Client: The target is the molybdopterin synthase catalytic subunit from Phycisphaerae bacterium.

Target sequence: MTIEPVIDVGLERRPVMLLTRAHSAGAGAECSFLGITRPEEHPEHGELICLEYEAHEPMAQQELRSIAEFAAERWSLLSVRLHHALGRVPVGQASVVIQVHSRHRAESFEACRWLIDELKSRVPIWKQECWERSSSWKSGVPLQTTPDSTDCQT

Starting nanobody: QVQLVESGGGLVQTGDSLRLSCAASGRTFSTVWMGWFRQAPGKERELVAAIRWYGDNTYYADFAKGRFTISRDNAKNMLYLRMSSLKPEDTAVYYCAALVPGKKEDDPSMYLYWGQGTQVTVSS

Consultant: All structures and outcomes here are predictions from a model, untested by experiment.

Client: Numbering sequentially along each chain, what does the nanobody mutation L112S do?

Consultant: Leu112, in CDR3, rests against the target's Trp126. The mutation is predicted to impair binding severely, and no reliable pose emerges. Small, polar serine probably leaves the tryptophan's broad face uncovered.

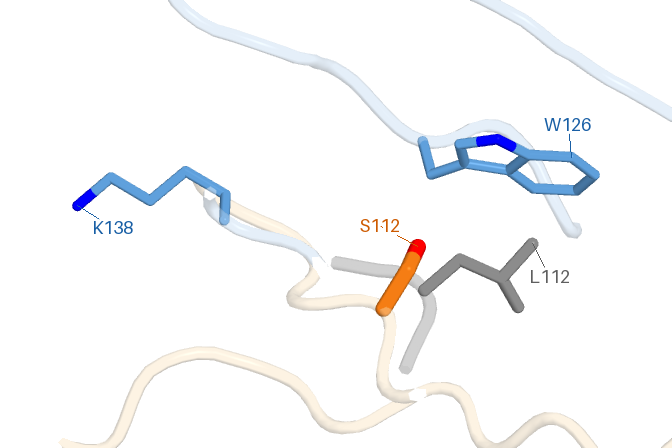
L112S overlaid on the earlier pose near Trp126 and Lys138, with the old side chain gray, the new one orange and target residues blue. Here and below, any dashes link polar atoms that lie close in one sampled model; only those that persist from model to model count as bonds in the text.

Client: What about R52D with N57S, in CDR2?

Consultant: Arg52 lies near the target's similarly charged Arg122, and Asn57 grazes its Glu63. This mutant is far inferior to the starting design by the score, with no dependable placement. Relieving charge repulsion sounds helpful, so the contacts don't explain this, and neither mutation can be blamed individually.

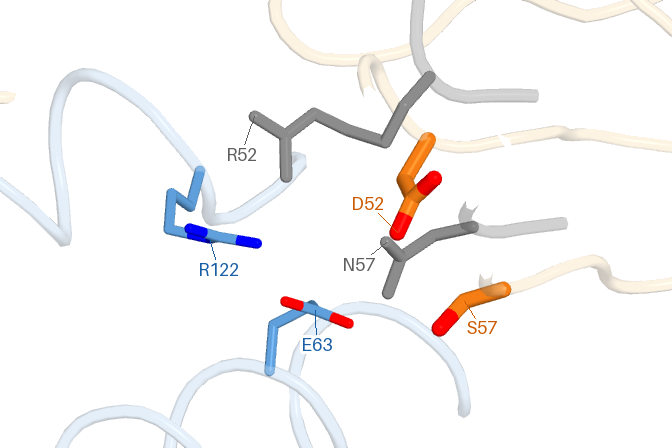
R52D and N57S beside the target's Glu63 and Arg122.

Client: And Y59G?

Consultant: Tyr59, also in CDR2, leans on Met59 and Gln62 of a target helix. Glycine is predicted to impair binding greatly, leaving the pose uncertain. Losing the ring presumably strips that helix of cover.

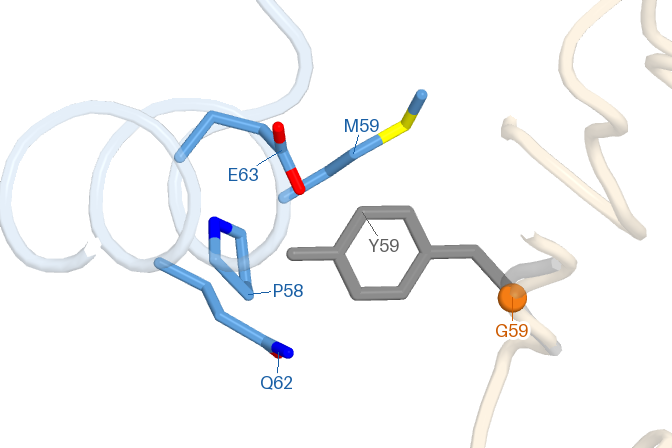
Y59G overlaid on the earlier pose, with the target's Pro58, Met59, Gln62 and Glu63.

Client: How does W33I fare?

Consultant: Trp33, in CDR1, lies against the target's Met59 and Glu63 and hydrogen-bonds to its Arg122 backbone. By the score, the mutant is much inferior, and its orientation is unresolved. Isoleucine stays hydrophobic but likely misses the indole's breadth and hydrogen-bond donor.

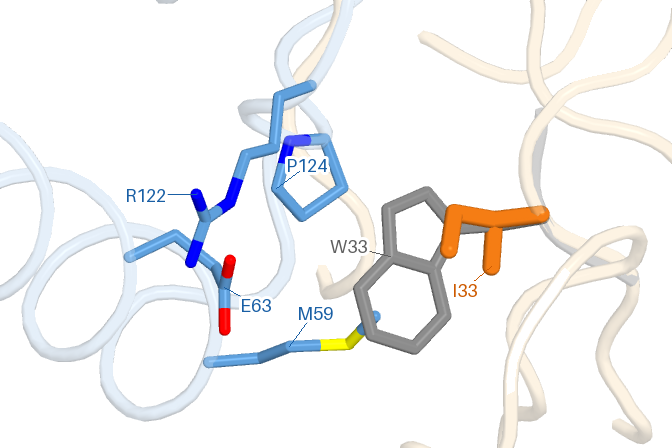
W33I overlaid on the earlier pose, with the target's Met59, Glu63, Arg122 and Pro124.

Client: What happens with L112F?

Consultant: This again replaces the leucine touching the target's Trp126. It is predicted to impair binding sharply, without a credible complex. Taken with serine, that suggests fit matters as well as hydrophobicity, and a rigid ring may be too bulky.

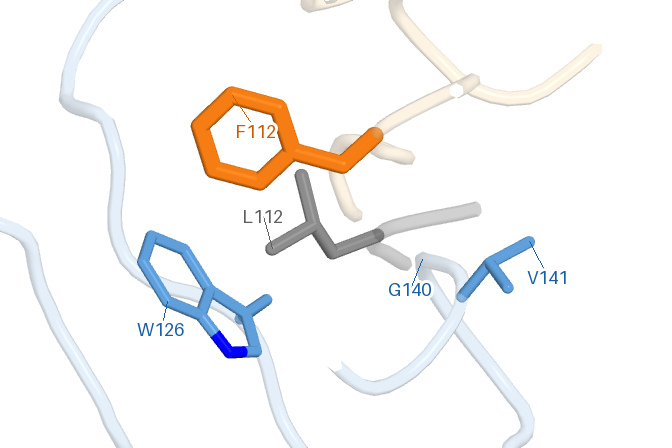
L112F with the target's Trp126, Gly140 and Val141.

Client: And Y59A?

Consultant: The tyrosine against the target's Met59 and Gln62 shrinks to a methyl group. The mutant is far inferior by the score and has no trustworthy pose. Since alanine fares like glycine, the missing ring is a likelier cause than backbone flexibility.

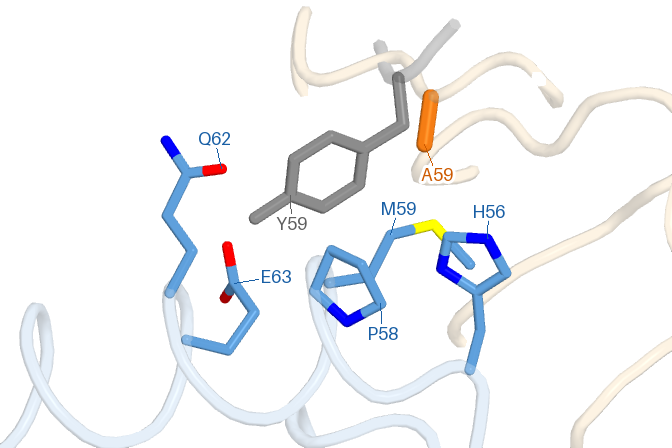
Y59A with the target's His56, Pro58, Met59, Gln62 and Glu63.

Client: Suppose Y59E is paired with L99I?

Consultant: Tyr59 covers that same helix, while Leu99, in CDR3, touches the target's Pro124 and Trp126. Together the mutations are predicted to impair binding heavily, and docking is uncertain. Losing the tyrosine ring could suffice, so this says little about Ile99.

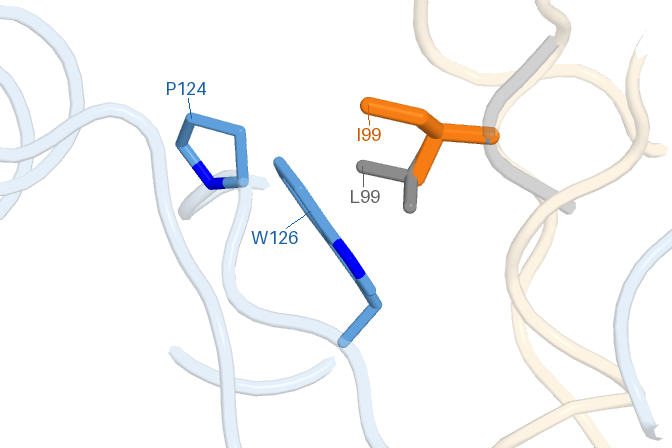
L99I overlaid on the earlier pose, with the target's Pro124 and Trp126.

Client: What about W33D?

Consultant: This replaces the indole that spans the target's Met59 and Glu63 and bonds to its Arg122 backbone. The score rates it greatly inferior, with no settled pose. Like isoleucine, aspartate probably cannot supply those contacts, and it may also repel Glu63.

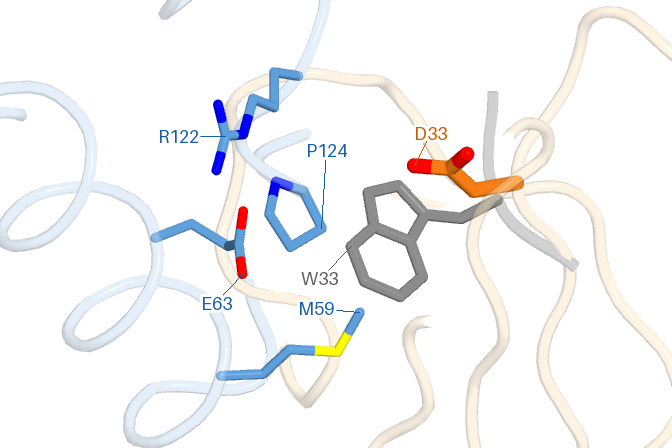
W33D overlaid on the earlier pose, with the target's Met59, Glu63, Arg122 and Pro124.

Client: And A50Y?

Consultant: Ala50, in CDR2, sits against the target's Met59. Tyrosine is predicted to impair binding drastically, and no convincing arrangement appears. There may be too little room for so large a ring. The starting design remains the current lead.

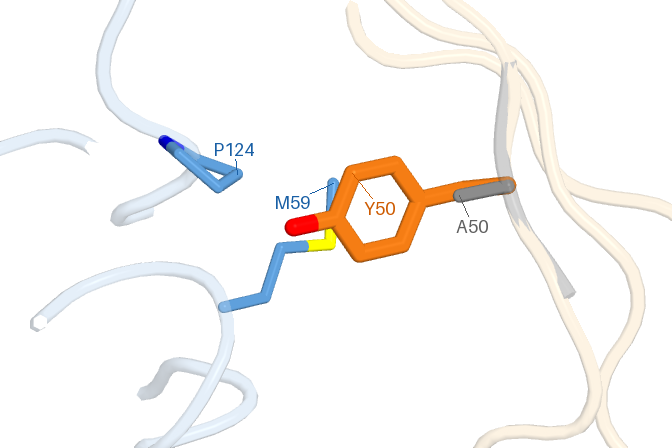
A50Y overlaid on the earlier pose, with the target's Met59 and Pro124.

Client: What does P108L do?

Consultant: Pro108, in CDR3, contacts the target's Lys120. The mutation is predicted to improve binding, and this mutant becomes the current lead. Leu108 reaches the target's Phe33, Gly35 and Ile116, apparently filling a hydrophobic patch between strand and helix that proline cannot reach. Freeing the loop from proline's constraint may also help.

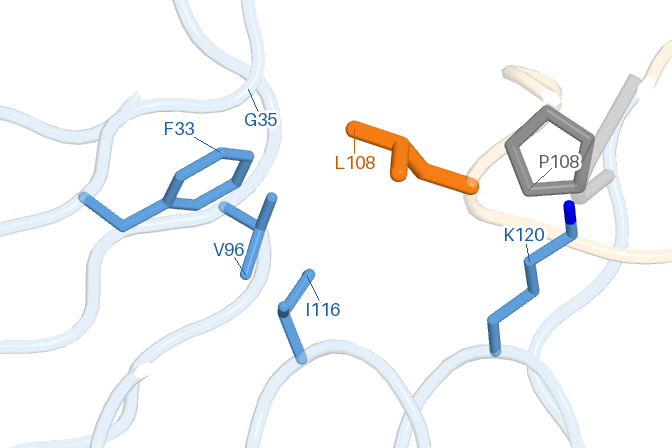
P108L with the target's Phe33, Gly35, Val96, Ile116 and Lys120.

Client: How about A50H with L99Y?

Consultant: Ala50 meets the target's Met59, and Leu99 meets its Pro124 and Trp126. The pair is inferior to the current lead by the score and is dropped. Both new rings keep those partners, and the nanobody's Met110 gains contact with Pro124, so the contacts offer no clear explanation. Crowding is possible at either position.

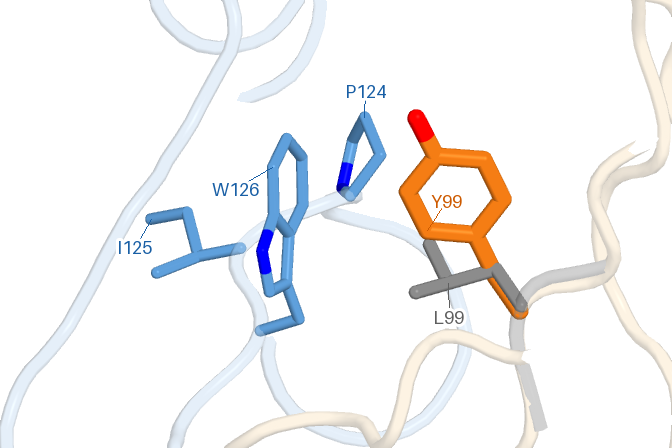
L99Y with the target's Pro124, Ile125 and Trp126.

Client: And L112I?

Consultant: Leu112 is the CDR3 residue lying on the target's Trp126. Its isomer is predicted to improve binding substantially, making this mutant, which retains Leu108, the current lead. Ile112 still touches Trp126, and the nanobody's framework Phe37 now joins it, while Tyr59 gains a hydrogen bond to the target's His56. Branching nearer the backbone may let the nanobody seat better. With serine and phenylalanine, this points to a medium-sized aliphatic side chain, although those two were tried before Leu108 was present.

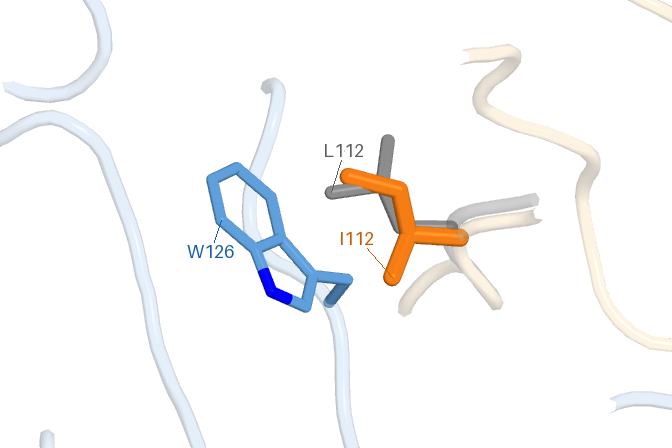
L112I beside the target's Trp126.

Client: What comes of M110H?

Consultant: In the current lead, Met110 of CDR3 touches the target's Arg122 and Val123 and pairs backbone to backbone with its Ile125 and Lys127. Histidine is predicted to leave binding about unchanged, so methionine stays. His110 preserves the pairing, touches Trp126, and hydrogen-bonds to the target backbone at Lys120, Val123 and Ile125. Elsewhere, the nanobody's Pro101 meets Lys120, but Phe37 loses Trp126. These gains may be offset by that loss and the cost of burying a polar ring.

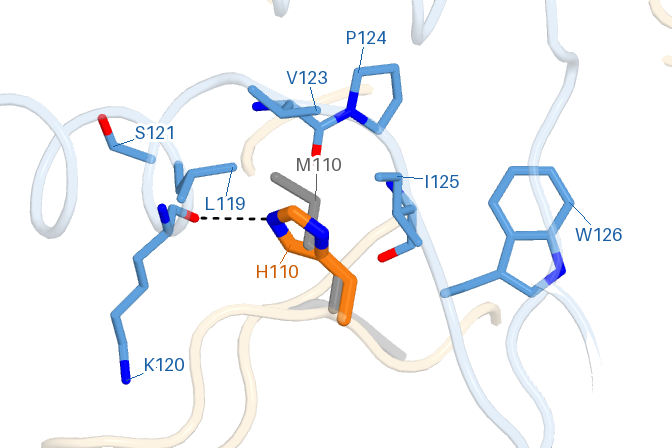
M110H with the target's Leu119, Lys120, Ser121 and Val123 through Trp126.

Client: What about G102S with K104D?

Consultant: Both are in CDR3. Gly102 only brushes the target's Lys120, while Lys104 forms a salt bridge with its Glu40 and a backbone hydrogen bond to Lys120. The mutant is superior by the score and takes over as the current lead.

Ser102 hydrogen-bonds to the target's Lys127 and, through the backbone, to Lys120. Asp104 keeps its Lys120 bond and now bridges to Arg38. The nanobody's Leu108 adds contacts with Val96 and Leu119, and its Asp107 meets Lys127, though Ser109 loses its hydrogen bond there. A more acidic, polar loop plausibly suits these basic target residues, but the two contributions cannot be separated.

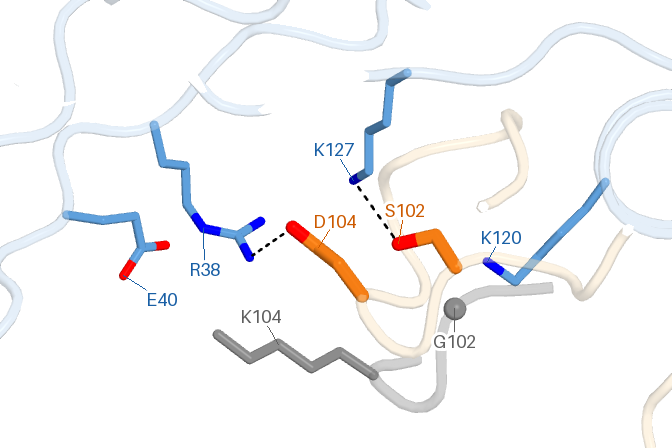
G102S and K104D with the target's Arg38, Glu40, Lys120 and Lys127.

Client: And S109D?

Consultant: Ser109, in CDR3, nestles against the target's Tyr53 and Ile125. Aspartate is predicted to impair binding and is not kept. It gains a hydrogen bond to Tyr53 and a salt bridge to Lys127, while the nanobody's Tyr111 bonds to Lys127 and Pro101 touches Lys120. However, Asp106 loses its bridge to the target's Arg38, Asp107 its packing on Lys127, and Leu108 its contact with Val96. Another charge in this already acidic loop may displace its neighbors.

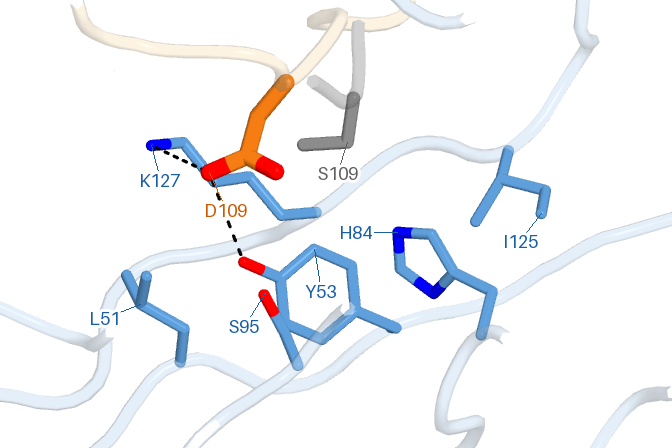
S109D with the target's Leu51, Tyr53, His84, Ser95, Ile125 and Lys127.

Client: Which design comes out best overall?

Consultant: The one carrying G102S, K104D, P108L and L112I. It is far superior to the start by the score, and its interface is predicted with confidence.

Final nanobody: QVQLVESGGGLVQTGDSLRLSCAASGRTFSTVWMGWFRQAPGKERELVAAIRWYGDNTYYADFAKGRFTISRDNAKNMLYLRMSSLKPEDTAVYYCAALVPSKDEDDLSMYIYWGQGTQVTVSS

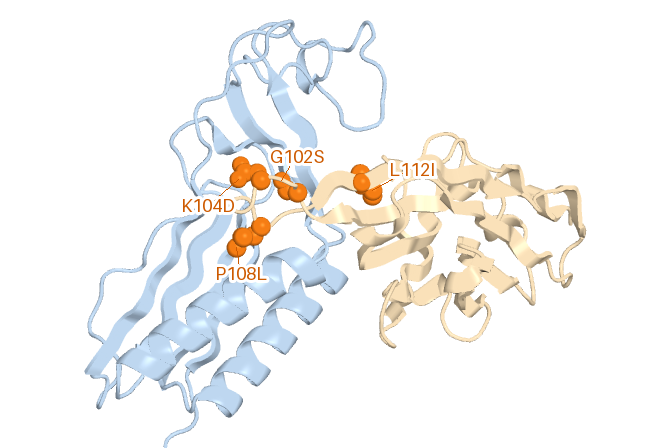
The final complex, with the target pale blue, the nanobody pale orange and the side chains that differ from the start as orange spheres.

Client: So what does this target want from a binder?

Consultant: The predictions favor keeping the nanobody's Trp33 and Tyr59 as aromatic cover around the target's Met59, with small Ala50 alongside. In CDR3, they favor leucine at 108 for the hydrophobic patch around the target's Phe33 and Ile116, and isoleucine at 112 against Trp126, joined by Leu99 and Phe37. Position 110 pairs with the target's strand backbone and accepts methionine or histidine. Ser102 and Asp104, taken together, suit the basic patch of Arg38, Lys120 and Lys127.

They argue against replacing the aromatics at 33 and 59 with smaller residues, putting tyrosine at 50, using serine or phenylalanine at 112, or adding aspartate at 109. R52D with N57S and A50H with L99Y are disfavored as pairs. A new salt bridge or hydrogen bond seems worthwhile only when the surrounding contacts largely survive.